# Design review: a nanobody against a strand-and-loop surface of THEM4

A binder for this site on the Aeromonas acyl-coenzyme A thioesterase THEM4 had to meet mixed chemistry. Along the target's strands, aliphatic side chains lay among glutamates, a lysine and an arginine, while an adjoining loop of two glycines offered only backbone. The problem was to cover the nonpolar surface without leaving polar groups buried and unpaired.

Target sequence: MISHARCMVCGIHNPDSLGIRFYQGEEGATEGLFIADERHQGYSDILHGGMTSTLLDAVMTHALLQRGIRGLTAELTVRFIAPIDIGSKVALSARIVDQRRGIYRLNAVASVGGIIVAKASAKFIKPKANDSAVAP

Starting nanobody: EVQLVESGGGLVQPGGSLRLSCAASGFPFDYYSFSWVRQAPGKGLEWIGRISGVGSTKYNPSLQSLVTISRDNSKNTLYLQMNSLRAEDTATYYCARHDLLTGELAYWGQGTTVTVSS

Here is the predicted structure of the unmutated complex.
Amino acid sequence: MISHARCMVCGIHNPDSLGIRFYQGEEGATEGLFIADERHQGYSDILHGGMTSTLLDAVMTHALLQRGIRGLTAELTVRFIAPIDIGSKVALSARIVDQRRGIYRLNAVASVGGIIVAKASAKFIKPKANDSAVAP
Amino acid sequence: EVQLVESGGGLVQPGGSLRLSCAASGFPFDYYSFSWVRQAPGKGLEWIGRISGVGSTKYNPSLQSLVTISRDNSKNTLYLQMNSLRAEDTATYYCARHDLLTGELAYWGQGTTVTVSS
């Protein structure tokens, strides 16, 4: 079984993890809630763009994990629409939009108060069966 | 369980005012934005306006001077204040929650009916 227990976003065995729980939302969406913390700021009082990207990747990864699919991120595209102020209540939402032969395409958003502040699209791939590489 | 329940409708005289409420439950209310939408008898849906989780608003320009949308996050409740009501404001009024991913109005209440008549 591929371990996610030490994930920096959701791992219960990672003491530095954000501890975010992802749950099944409406209409096949995977959702998560996060409060922007000063420990993750980039510019003063603004959440680091890299942290936003990490959260968007995580909600999409969990959309696959909730369906028993282990996928590795092959491409991640993030559009930053508005800065996320520290203290903001951020909702993450992701959905699988296409799948073909071990390739999964997903969309995700980060929103504050229901207003989209960042969007992502991604391609995930299943590891090859004869690949000896250790999964992350 | 996600629920939206509108209330406060009824009969009101022309020129009058009315405040509608939308009680929400079953989800973390302040993470979501909402709209008020109305439908007059025999007519299509008309968007009234929206309010974000932090209280910022946007209105249908044709209604902007007549309506105010607010929310009380401590009570999980949305409000629609309507003033200077006219017969053409007779409609069923709905609150609806925007979908986080698409932004579309994906979850609707059952509506409350306002009749403006002498």

All structures were computed, and each change in binding came from a model's assessment of the variant's interface, not from measurement. Every replacement was made on the best design so far. Residues were numbered sequentially along each chain, without an antibody numbering scheme.

## The three CDRs at the interface

S52→I, in CDR2, was predicted to bind far worse than the starting design. Serine had rested against target I115, whereas the isoleucine variant could not be placed reliably on the target. Pairing two isoleucines might seem attractive, but the larger, branched side chain probably lacked room so near the target's glycine loop.

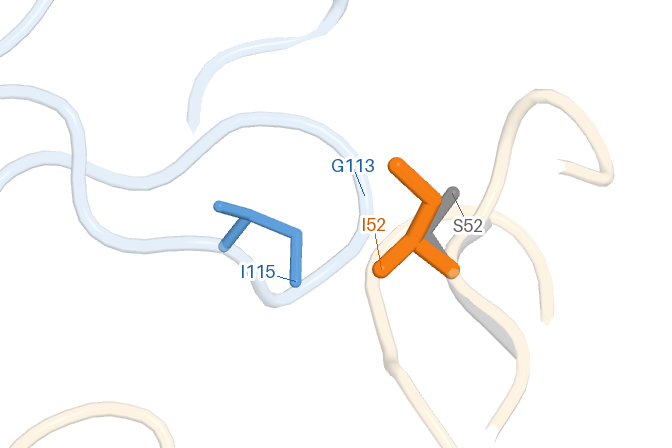
S52→I laid onto the earlier pose near target G113 and I115, with the old side chain gray, the new one orange and target residues blue. Throughout, dashed lines are the polar contacts of just the one model drawn; some don't hold up in repeat predictions, and the text doesn't count them.

For L100→D, in CDR3, the predicted effect was strongly negative. Leucine had covered target A91 and S93, two small strand residues, and no dependable complex emerged with aspartate. A likely reason was the cost of stripping water from a carboxylate on a patch with no compensating charge.

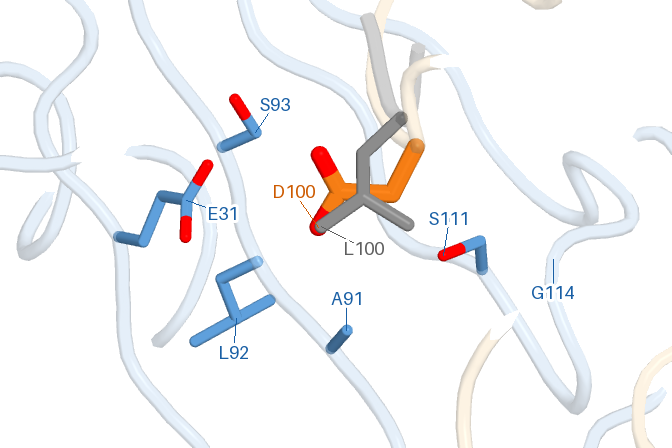
L100→D overlaid on the earlier pose, with target E31, A91, S93 and S111.

Y32→L, in CDR1, was computed to be highly unfavorable. The tyrosine had made a hydrogen bond to target E31, and with leucine the binding arrangement became uncertain. Leucine had neither the hydroxyl nor the flat ring of tyrosine, and either loss could have mattered.

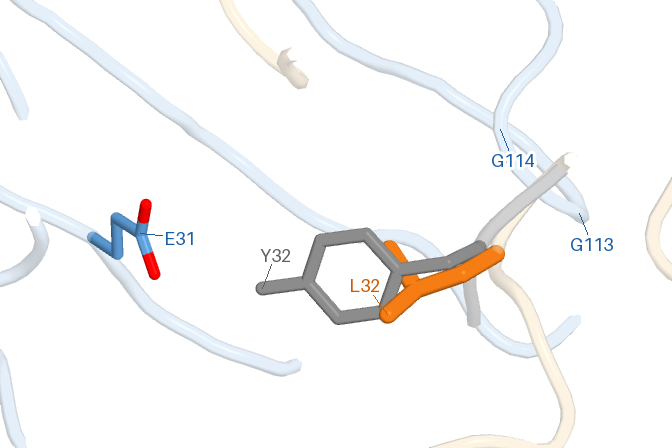
Y32→L superimposed on the earlier pose beside target E31, G113 and G114.

The CDR3 variant D99→W was expected to be a much weaker binder. Aspartate had only grazed target R95, so lost contact explained little. The model found no convincing placement for the variant, perhaps because the large indole crowded the interface or disturbed CDR3. The starting design remained the best so far.

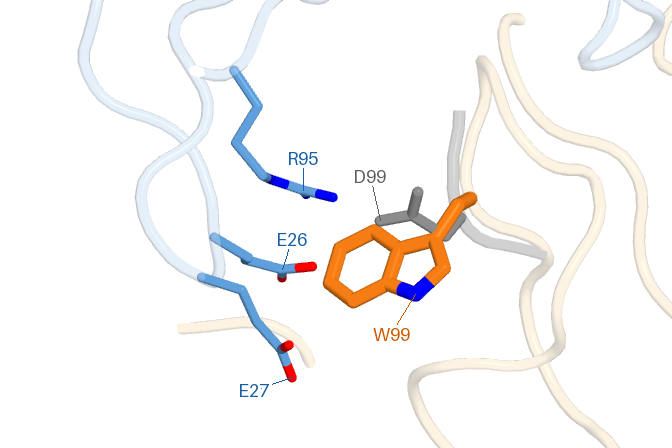
D99→W set onto the earlier pose, with target E26, E27 and R95.

## CDR1 and the target's K89

D30→E, in CDR1, was predicted to bind better. Aspartate had lain against target K89 and formed a salt bridge with it, and glutamate did the same. Since the partners were unchanged, the gain may have come from the extra methylene letting the charges meet in a more relaxed geometry. E30 was carried forward.

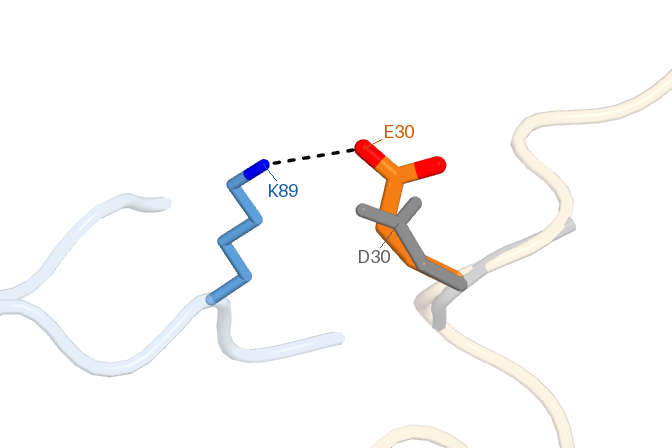
D30→E shown with target K89.

At the same position, E30→L was predicted to be severely damaging relative to the new best design. Leucine could in principle have matched glutamate's contact with the hydrocarbon stem of target K89, but not its salt bridge, and the variant had no well-defined binding mode. Together, the three residues suggested that negative charge mattered most here, with reach as a refinement.

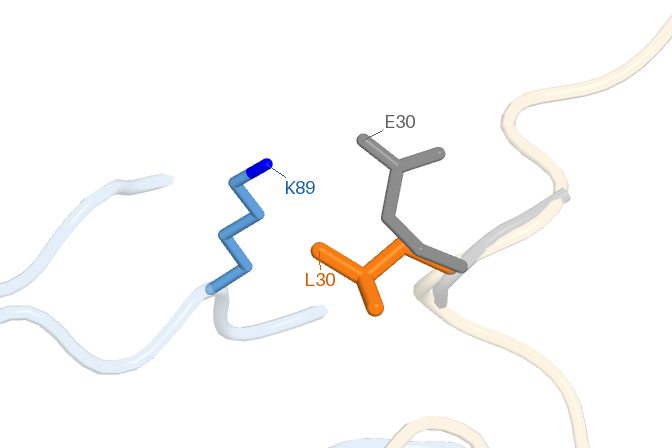
E30→L laid onto the earlier pose next to target K89.

## CDR1 and CDR3 across the strands

The predicted effect of Y31→V, in CDR1, was negative by a wide margin. Tyrosine had stretched across target L33, K89, V90 and A91, while its backbone formed a hydrogen bond with that of target G114. The valine complex was too uncertain to interpret, but a short, branched side chain probably could not span the same surface.

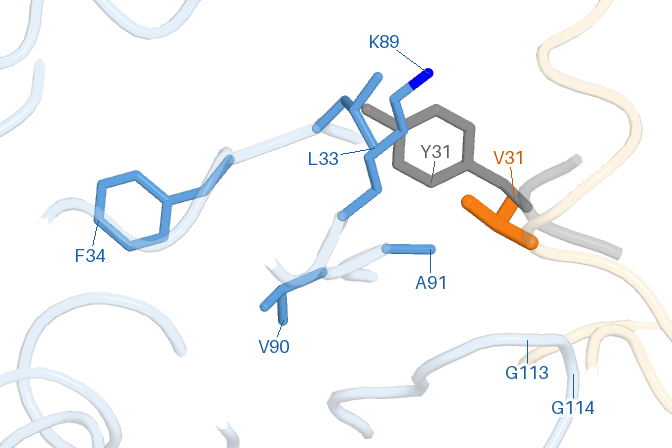
Y31→V among target L33, K89, V90, A91 and G114.

L101→E, in CDR3, was predicted to bind much worse. Leucine had nestled against target S93, R95, A108 and V109, and glutamate left the model without a trustworthy arrangement. Although the arginine offered a possible charge partner, the result suggested that this position depended on nonpolar packing, for which a nearby positive charge was no substitute.

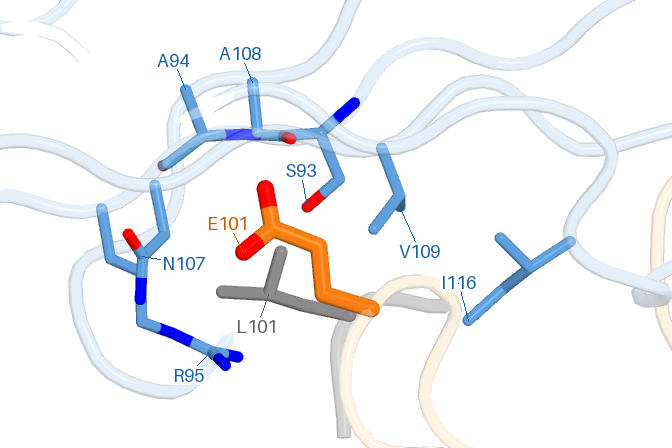
L101→E overlaid on the earlier pose, with target S93, R95, A108 and V109.

Back in CDR1, Y31→R was computed to be strongly unfavorable. No reliable contacts took the place of tyrosine's packing on the patch around target L33 and A91. Arginine had ample length, but it was more flexible and would have brought a positive charge near target K89, either of which might have counted against it.

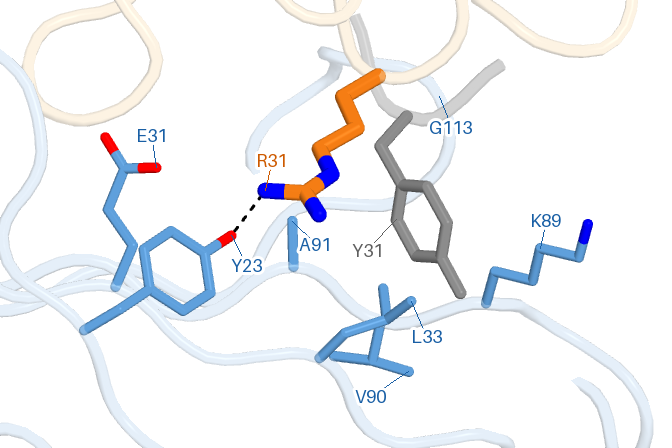
Y31→R with target E31, L33, K89, V90 and A91.

With L100→W in CDR3, the nanobody was expected to be a far weaker binder. Leucine's fit over target A91 and S93 gave way to an unresolved binding mode. Read alongside the aspartate variant, this implied that size mattered as well as nonpolar character, and that an indole was too large.

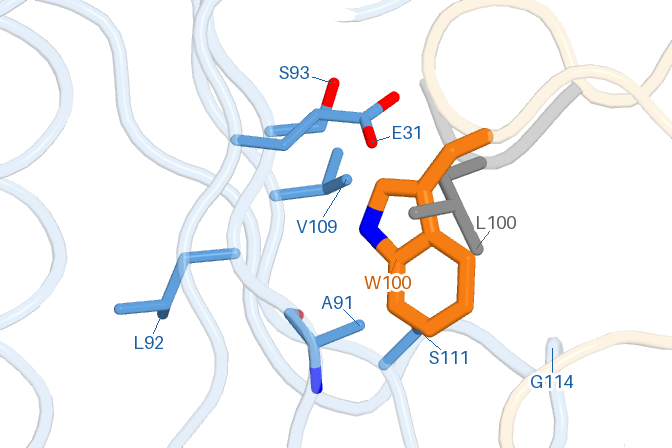
L100→W superimposed on the earlier pose near target A91, S93, V109 and S111.

Y31→K, in CDR1, was predicted to be very damaging. Tyrosine had lain on target L33, K89, V90 and A91, but the lysine variant could not be positioned with any certainty. Repulsion from K89 was plausible, although the absence of a broad aromatic ring was what valine, arginine and lysine had in common. Y31 stayed.

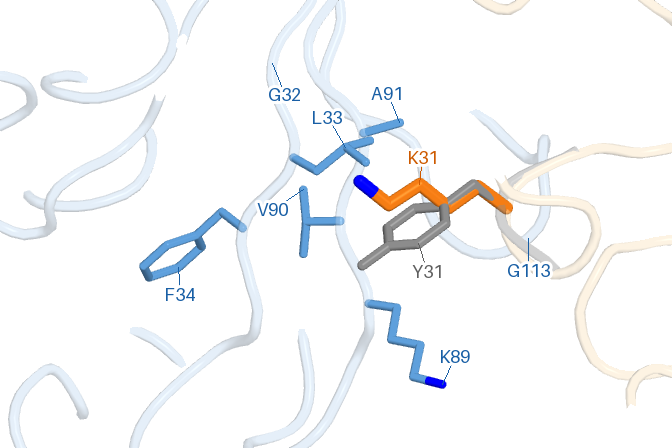
Y31→K set onto the earlier pose beside target L33, K89, V90 and A91.

## Around the target's glycine loop

S33→L, in CDR1, had a large negative predicted effect. Serine had sat against target G114, and no credible complex was obtained with leucine. Because glycine lacks a side chain, the two backbones could approach closely here, and leucine probably would have held them apart.

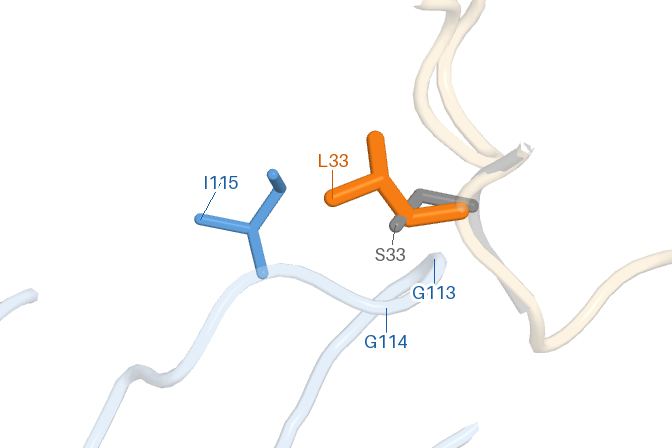
S33→L laid onto the earlier pose, with target G113, G114 and I115.

S33→A, at the same position, was computed to be favorable. Alanine kept the contact with target G114 and added a hydrogen bond between its own backbone and that of target G113. Removing the hydroxyl may have let CDR1 settle closer to the loop.

The rest of the interface adjusted too. Binder R50 gained contact with target I115, while binder Y32 lost its hydrogen bond to target E31 and binder L100 its contact with target S93. A salt bridge between binder D99 and target R95, present in the E30 design, also disappeared. Despite these losses, this variant became the best design so far.

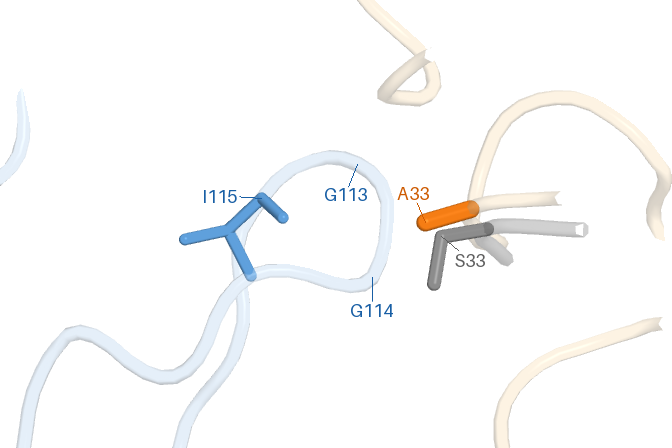
S33→A beside target G113, G114 and I115.

G103→Q, in CDR3, was predicted to be advantageous. Glycine had made no consistent contact, whereas glutamine formed a hydrogen bond to the backbone of target G114 and leaned on target I116. It plausibly suited the spot by combining a short hydrocarbon stem with an amide able to pair with exposed backbone.

Elsewhere, binder D99 recovered its salt bridge with target R95, and binder L100 its contact with target S93. Binder R50 and L101 no longer touched target I115 and S93, respectively. Q103 was carried forward with E30 and A33.

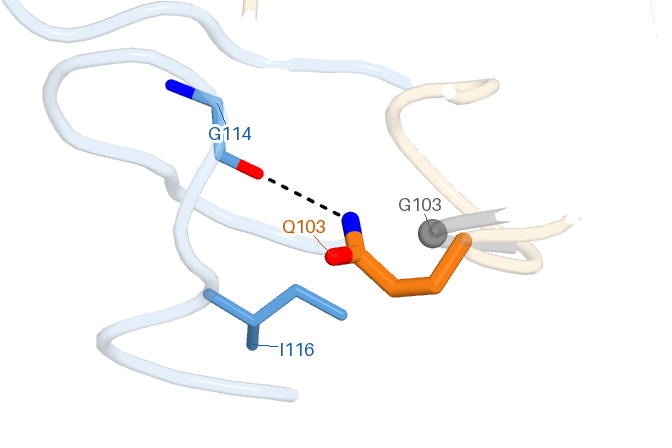
G103→Q shown with target G114 and I116.

A33→F, in CDR1, was predicted to bind far worse than that design. Alanine had touched target G114 and bonded to the backbone of G113, but with phenylalanine the model reached no firm arrangement. Like the leucine result, this pointed to a gap that admitted only small side chains.

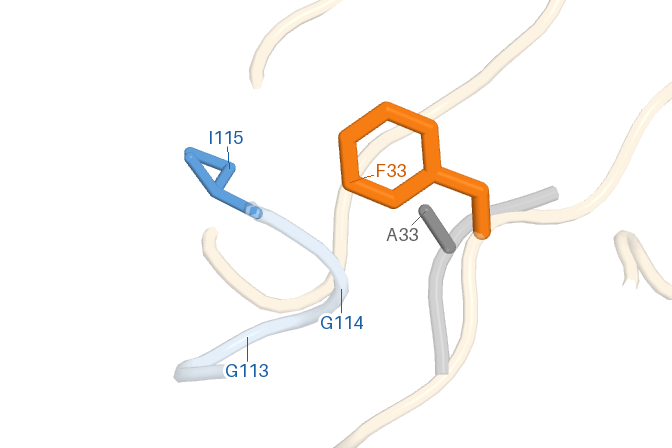
A33→F overlaid on the earlier pose near target G113, G114 and I115.

In CDR2, G53→N was computed to be highly unfavorable. The glycine backbone had made a hydrogen bond to the backbone of target G113, and the asparagine variant's placement was unreliable. Asparagine could in principle form the same bond, so the likelier causes were crowding by the added side chain or a change in the shape of CDR2.

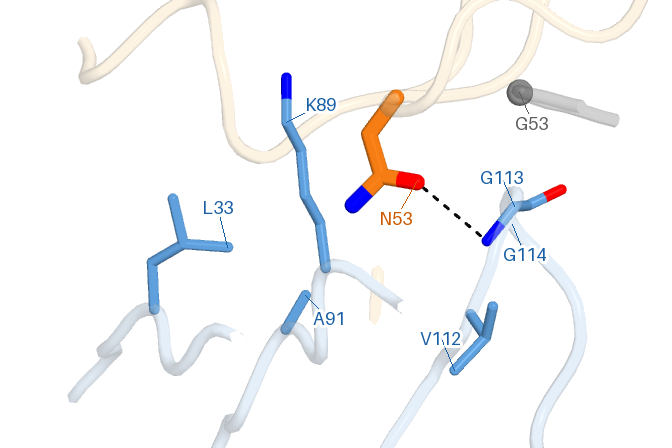
G53→N superimposed on the earlier pose, with target V112, G113 and G114.

## CDR3 beside the target's E26, E27 and R95

D99→I, in CDR3, was predicted to be tolerated, leaving the variant about level with the best design so far. Aspartate's salt bridge to target R95 was exchanged for isoleucine's packing against target E26 and E27. Binder L100 also gained a backbone hydrogen bond to target E26, and binder R50 and L101 regained contact with target I115 and S93, respectively. These additions may have offset the lost charge pair, which suggested that tryptophan's difficulty here had been bulk or shape. The replacement was not kept.

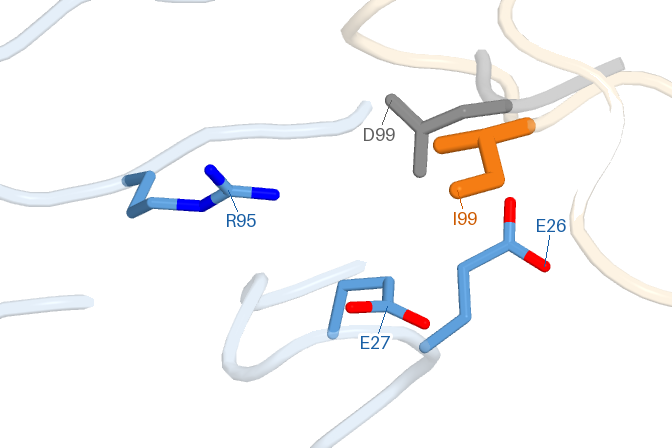
D99→I among target E26, E27 and R95.

## The whole interface

The best design overall combined D30→E, S33→A and G103→Q. It was predicted to bind far better than the starting nanobody, and its interface was modelled with confidence.

Final nanobody: EVQLVESGGGLVQPGGSLRLSCAASGFPFEYYAFSWVRQAPGKGLEWIGRISGVGSTKYNPSLQSLVTISRDNSKNTLYLQMNSLRAEDTATYYCARHDLLTQELAYWGQGTTVTVSS

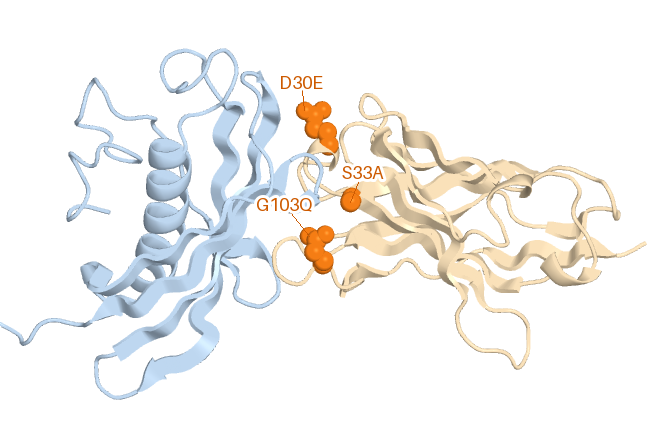
The final complex, with the target pale blue, the binder pale orange and the side chains that differ from the start as orange spheres.

In this model, the target's glycine loop was held by all three CDRs. The backbones of binder A33 and G53 bonded to target G113, while binder Y31 and Q103 bonded to the backbone of target G114. Binder Y31, L100 and L101 covered the strands, and binder E30, Y32 and D99 paired with target K89, E31 and R95, respectively. Binder P28 touched target L33, and binder V2 and Y107 touched target E26, but these three positions were never varied.

Near the glycine loop, the predictions favored small binder residues, namely alanine at 33, serine at 52 and glycine at 53, with glutamine at 103 reaching in to the backbone. Over the strands, they favored tyrosine at 31 and 32, leucine at 100 and 101, and an acid at 30, preferably glutamate. Position 99 accepted either aspartate or isoleucine. They argued against added bulk at 33, 52 or 53, tryptophan at 99 or 100, charge at 31, 100 or 101, and giving up either tyrosine or the acid that faced target K89.